This site poses a mixed chemical problem. Tryptophans and leucines lie exposed beside open strand edges, with charged and polar groups scattered between them. A binder must bury the greasy patches, pair with the exposed backbone and still find partners for the charges. The target is a Bro-N domain-containing protein from Gammaproteobacteria, and the binder is a 72-residue minibinder. Nothing here was tested at the bench: the structures and the effects on binding are all model predictions.

Target sequence: MSDTLLQPSRFTHHHRVLRAVLLDEEGWFVLSDLVRLLGRYLGGRAPAALCDEAPWPLATAEQRERLFALCHALERHLDTDQWRLAWLHDERHGPRQDCLVSESGLYALLWLAAPGAARGLRRWVSGSVLPRLRSQSRPNATPQRAVLHWKTAEIDTLHWQGKTWIPLSDCPQLLDSPRPLIRA

Starting binder sequence: STEELTFSLEKFKEVLYDGEASIIEGKISIPLEVFLRFYLFRAYKAGYDVLLEVDYNENSVDVTIIIKKKEN

In the starting model, binder helix residues F35, L36 and Y39 cover target W150, while strand residue I24 sits against L158, W160 and W165. Binder E25 forms a salt bridge with target R145, and binder strands pair with target strands through their backbones. Each mutant below is compared with the parent sequence, meaning the best design so far.

## Mutant 1: L5->Y, I24->L

This pair of changes is predicted to be beneficial, and both are carried forward. Position 24, on a binder strand, touches target L158, W160 and W165 before and after; leucine simply replaces one greasy side chain with another of equal size. Y5, in a loop, makes only slight contact with L174 and L175. Binder E25 now also reaches L158. The contacts do not show which change matters, or why.

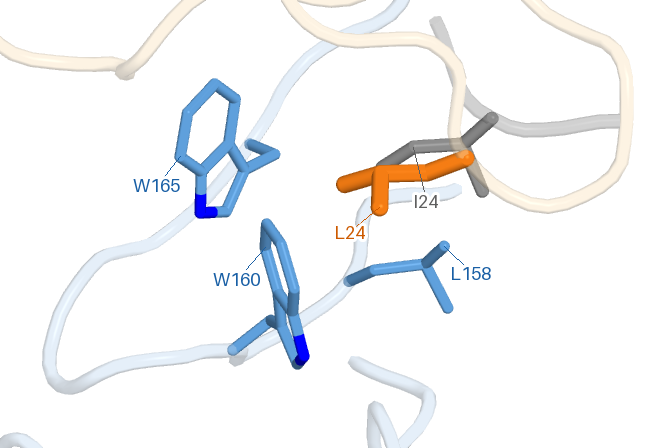
Close-up of I24->L, with the old side chain in gray, the new one in orange and target residues L158, W160 and W165 in blue. Only one of the repeated predictions is pictured each time, with dashes for its possible hydrogen bonds; only those that persist from model to model count as bonds in the text.

## Mutant 2: P31->S, L40->M, V61->I

The triple mutant underperforms the parent sequence in silico, so none of its changes is kept. S31 still meets target K163 and W165, and M40, like L40, has no lasting contact. On its strand, I61 keeps the backbone bonds to V147 and H149 and adds T164 to its contact with L148. Elsewhere, L32 gives up L148 for I166, and L16 loses L168. Extra grease at 61 brings no predicted gain here, but the contacts do not settle the cause.

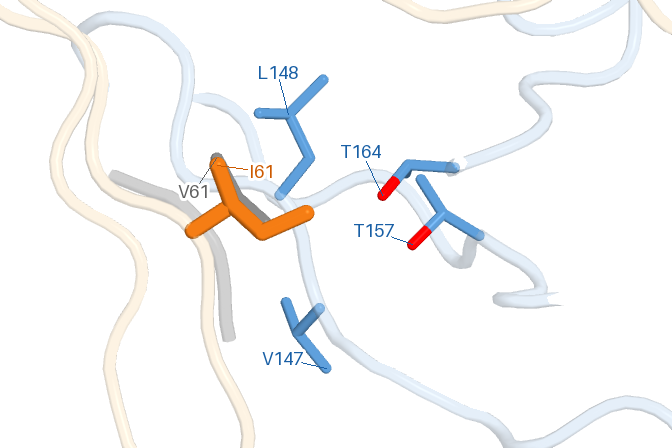
Close-up of V61->I near target residues V147, L148, T157 and T164.

## Mutant 3: L24->I, E53->R

Predicted affinity decreases, and the parent sequence stands. I24 still covers L158, W160 and W165, and even adds P143. E53, on another strand, only grazed target E91, and R53 has no steady contact. The result is consistent with leucine suiting position 24 better than isoleucine, though the contact list does not explain it and E53->R may contribute.

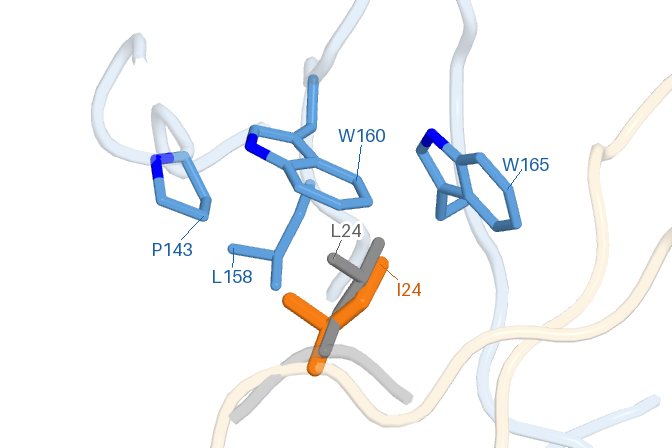
Close-up of L24->I near target residues P143, L158, W160 and W165.

## Mutant 4: T6->G, R42->N, V61->R

By the model, this mutant is more likely to bind, and its three changes join the parent sequence. V61 had packed on L148 and shared backbone bonds with V147 and H149; R61 instead lies against Q144 and H159. Next to it, the D62 side chain now bonds to the backbone of V147. On the helix, N42 gains contact with L174, while G6 leaves a slight loop contact behind. A long, polar arginine probably suits the polar Q144 and H159 better than valine would, but the three changes are not separated.

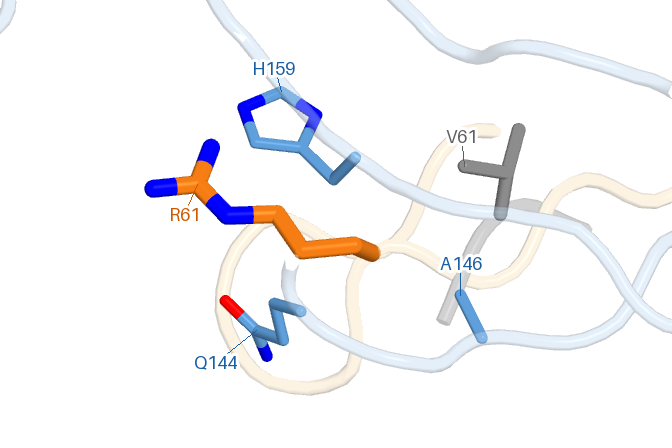
Close-up of V61->R near target residues Q144, A146 and H159.

## Mutant 5: L24->A, P31->Y, N42->D

This combination is computed to be strongly unfavorable, and it is dropped. In the parent sequence, L24 fills the space by L158, W160 and W165, P31 meets K163 and W165, and N42 touches L174. The model cannot place the mutant reliably, so there are no new contacts to read. Alanine's small side chain would probably cover less of the tryptophan patch, but the other two changes could be equally to blame.

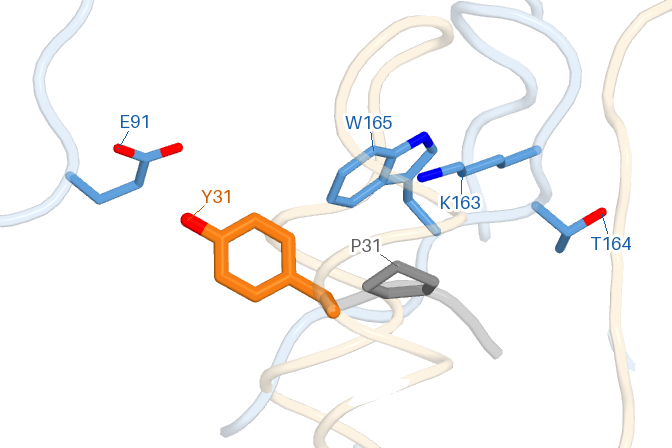
Close-up of P31->Y, laid onto the earlier design's pose, near target residues E91, K163, T164 and W165.

## Mutant 6: E3->D, E4->I

These loop changes are predicted to be neutral, and the parent sequence is retained. Position 3 has no lasting contact in either form. E4 had rested on L175, whereas I4 only skims L175, R179 and L181. Y5 picks up R179, while N59 and R61 both lose Q144. Gains and losses may roughly cancel.

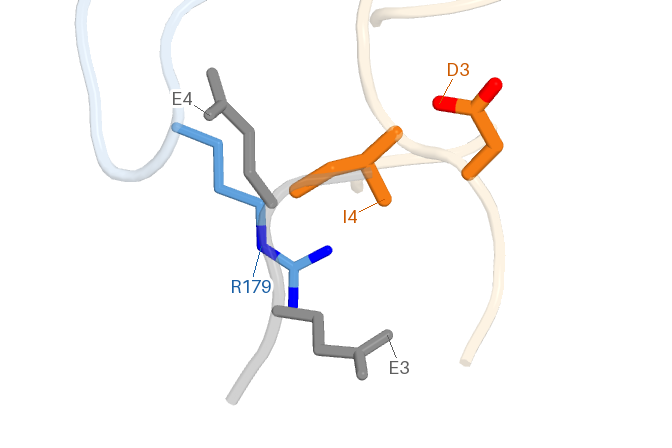
Close-up of E4->I and E3->D near target residue R179.

## Mutant 7: E20->D, A21->Y

In silico, the mutant performs about as well as the parent sequence, which stays in place. D20 keeps the same faint contact with W165 that E20 had. A21 also grazed W165, but the larger Y21 lies against target R10 instead. Swapping one small loop contact for another appears to change little.

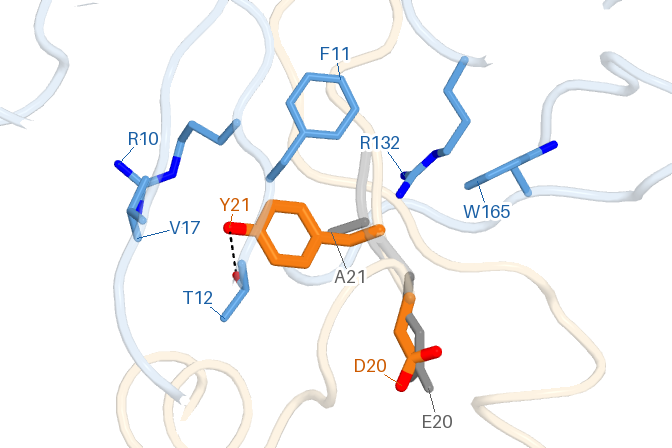
Close-up of A21->Y and E20->D near target residues R10, F11, T12, V17, R132 and W165.

## Mutant 8: E4->Y, A21->L, D62->S

The model scores these changes as deleterious, and they are not adopted. In the loops, Y4 trades L175 for L168, and L21 brushes W165 much as A21 did. On the strand, S62 still touches V147 but loses the side-chain bond to its backbone. R61 also loses H159. The missing D62 bond is a plausible contributor, though not an isolated one.

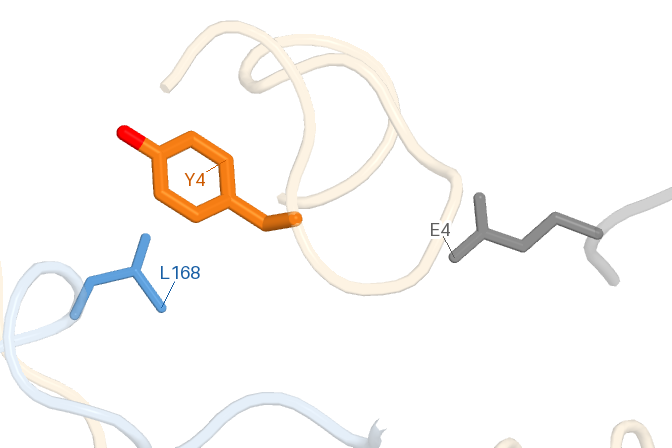
Close-up of E4->Y near target residue L168.

## Mutant 9: E3->L, N42->W

Little changes in predicted affinity, and the parent sequence continues. L3 finds no steady partner. On the helix, W42 keeps N42's contact with L174 and adds L175, yet N59 and R61 both lose Q144. More aromatic surface at 42 may be offset by the polar contacts lost elsewhere.

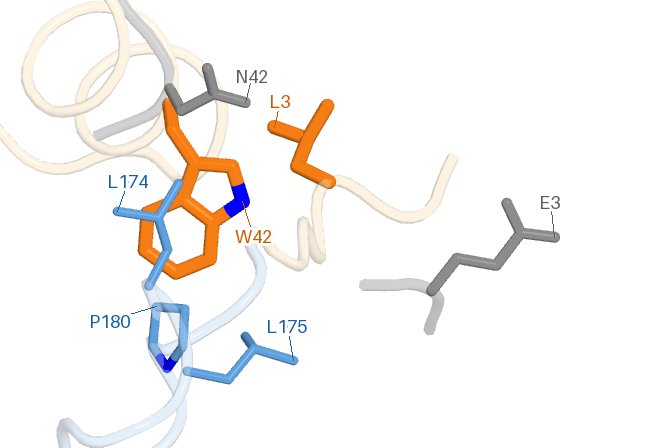
Close-up of N42->W and E3->L near target residues L174, L175 and P180.

## Mutant 10: K13->E, D62->K, I67->V

This mutant is far less likely to bind, by the model, and is set aside. E13 still meets L168 from the first helix. At 62, the negative aspartate becomes a positive lysine, the bond to the V147 backbone disappears, and only faint contact with V147 and H149 remains. The shorter V67 keeps W150 but loses K151. Losing the D62 bond probably hurts, but the drop belongs to all three changes together.

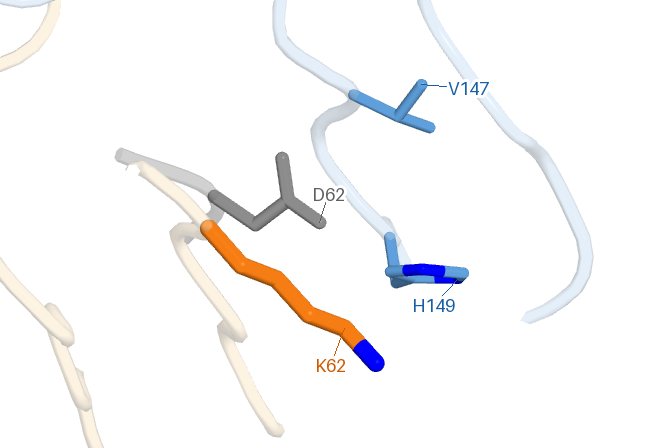
Close-up of D62->K near target residues V147 and H149.

## Mutant 11: S22->L, I28->M, I65->H

Predicted affinity falls sharply, leaving the parent sequence unchanged. L22 still packs against W165, and M28 preserves both its contact and its backbone pairing with L168. H65 stays beside W150 but loses its backbone bond to H149, and R61 loses Q144 and H159. Histidine is more polar than isoleucine, which may suit the greasy face of W150 less well.

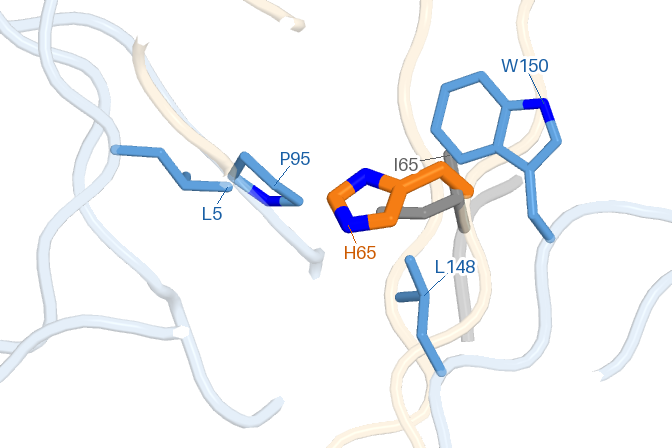
Close-up of I65->H near target residues L5, P95, L148 and W150.

## Mutant 12: T2->E, S22->I, Y48->E

The net effect is predicted to be neutral, and nothing is carried forward. E2 makes slight contact with D176 and L181 in place of R183. On its strand, I22 holds W165 and adds W160. In the loop, E48 loses everything Y48 had: contacts with R179, P180 and L181, and a side-chain bond to the R179 backbone. The added grease at 22 may compensate for that loss.

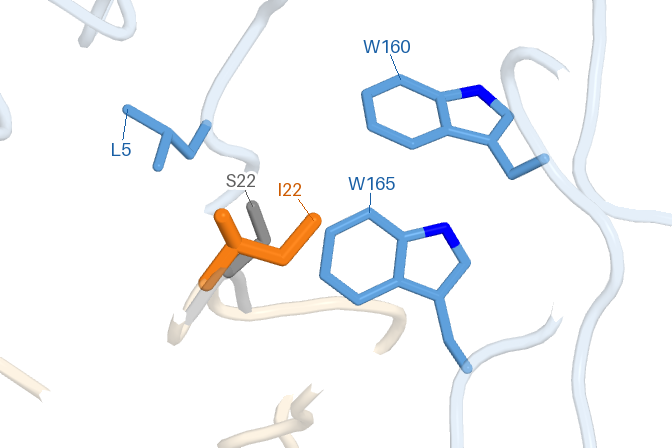
Close-up of S22->I near target residues L5, W160 and W165.

## Mutant 13: Y5->H, Y48->D, Y56->W

The model finds no clear difference from the parent sequence, which remains the reference. H5 has no steady contact, and D48, like E48 before it, loses the tyrosine's partners. W56 gives up a hydrogen bond to H159 and meets Q7 and H89 instead. K27 loses its salt bridge with D170, while F35 and F38 gain L175. The mixed contacts fit a flat result without proving its cause.

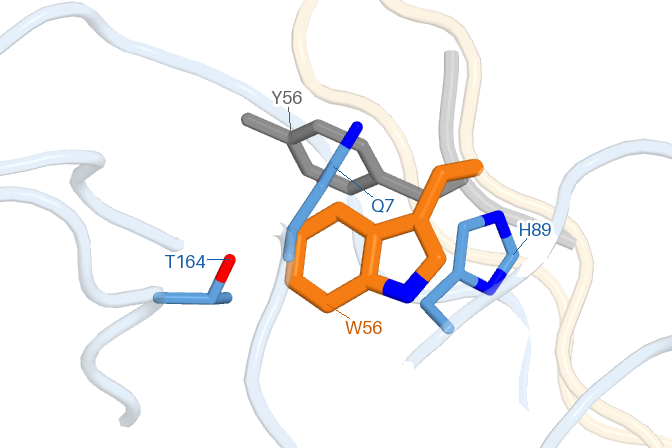
Close-up of Y56->W near target residues Q7, H89 and T164.

## Mutant 14: E4->F, E25->V, A46->Y

These changes are computed to be severely unfavorable, and all three are rejected. In the parent sequence, E4 rests on L175, and E25 pairs with R145 while touching L158; A46 has no lasting contact. The mutant has no reliable predicted pose, so its new contacts are unknown. Valine carries no charge and cannot keep the salt bridge to R145, which may be part of the problem.

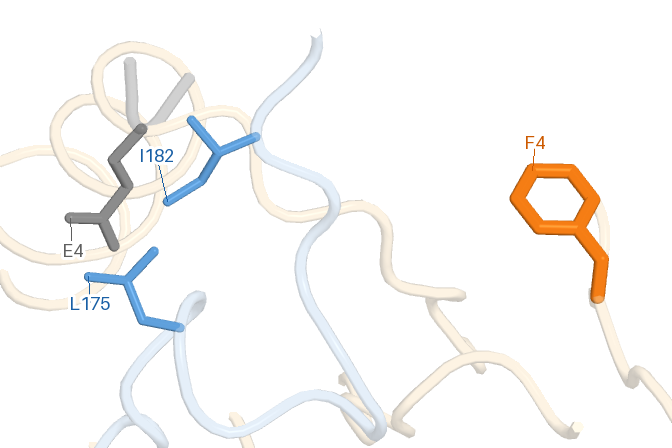
Close-up of E4->F, laid onto the earlier design's pose, near target residues L175 and I182.

## Mutant 15: E20->N, A46->K, L51->I

The mutant outperforms the parent sequence in silico, and its changes are carried forward. N20 keeps a faint touch on W165, and I51, like L51, has no steady contact. On the helix, K46 comes near L175 and D176. Y39 now packs on L175, and the N42 side chain bonds to that residue's backbone. Lysine's positive charge may suit the acidic D176, though the contact is slight and the three changes arrive together.

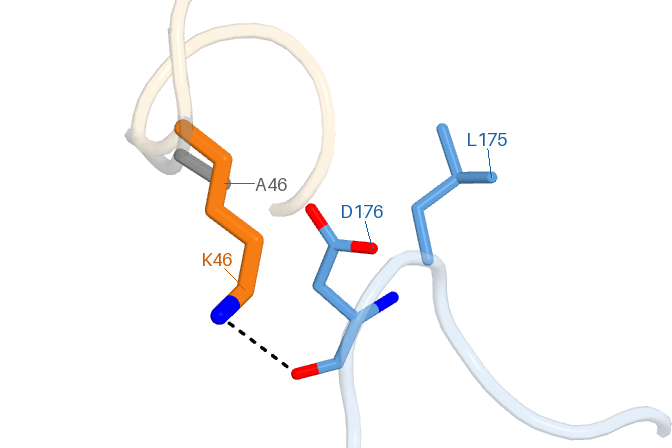
Close-up of A46->K near target residues L175 and D176.

## Mutant 16: E25->G, S29->Y, Y48->I

Binding is predicted to be weaker, and the parent sequence is kept. G25 loses both the salt bridge with R145 and the contact with L158. Y29 spreads from W165 to L158, I166 and P167, but K27 loses P167 and its salt bridge with D170, and L24 loses W165. I48 only skims L175. The larger contact made by Y29 may not repay the lost charge pairs.

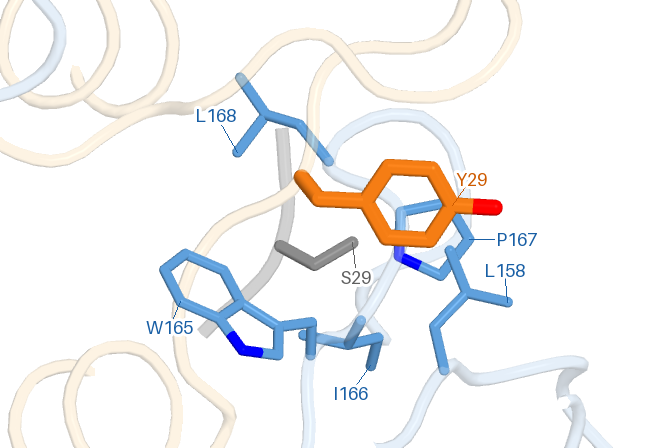
Close-up of S29->Y near target residues L158, W165, I166, P167 and L168.

## The final design

The best design is the parent sequence left by mutant 15. It carries L5->Y, T6->G, E20->N, I24->L, R42->N, A46->K, L51->I and V61->R, and its predicted affinity is far better than the start's.

Final binder sequence: STEEYGFSLEKFKEVLYDGNASILEGKISIPLEVFLRFYLFNAYKKGYDVILEVDYNENSRDVTIIIKKKEN

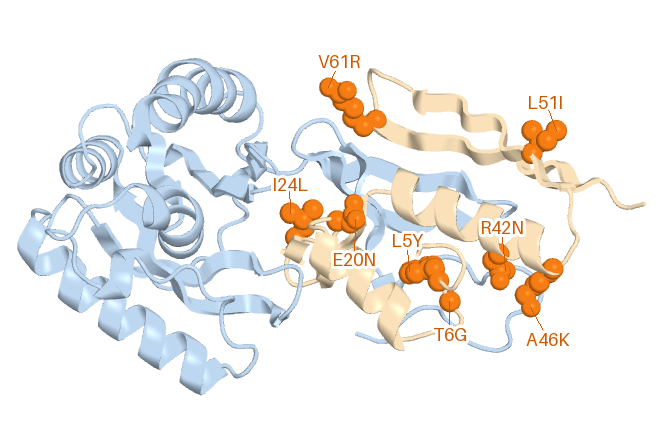
The whole final complex, with the target in pale blue, the binder in pale orange and the side chains that differ from the start as orange spheres.

## What this target wants from a binder

The predictions favor a greasy core with charged and polar contacts around it. Position 24 should fill the pocket-like patch of L158, W160 and W165, and leucine is the best-supported choice; isoleucine and alanine both appear in weaker mutants. F35, L36, Y39, I65 and I67 cover W150, and histidine at 65 is a risk.

Around that core, keep E25 for R145 and D62 for the V147 backbone: both mutants that replace each of them do worse. Arginine at 61 suits Q144 and H159, asparagine at 42 suits the L174 and L175 region, and lysine at 46 may help near D176. Position 48 tolerates acidic residues in two mixed mutants, despite lost contacts.

Avoid assuming that more contact means better binding, as bulky side chains at 29 and 42 show no predicted gain. Nearly all these lessons come from grouped changes, so single changes would be the natural next test.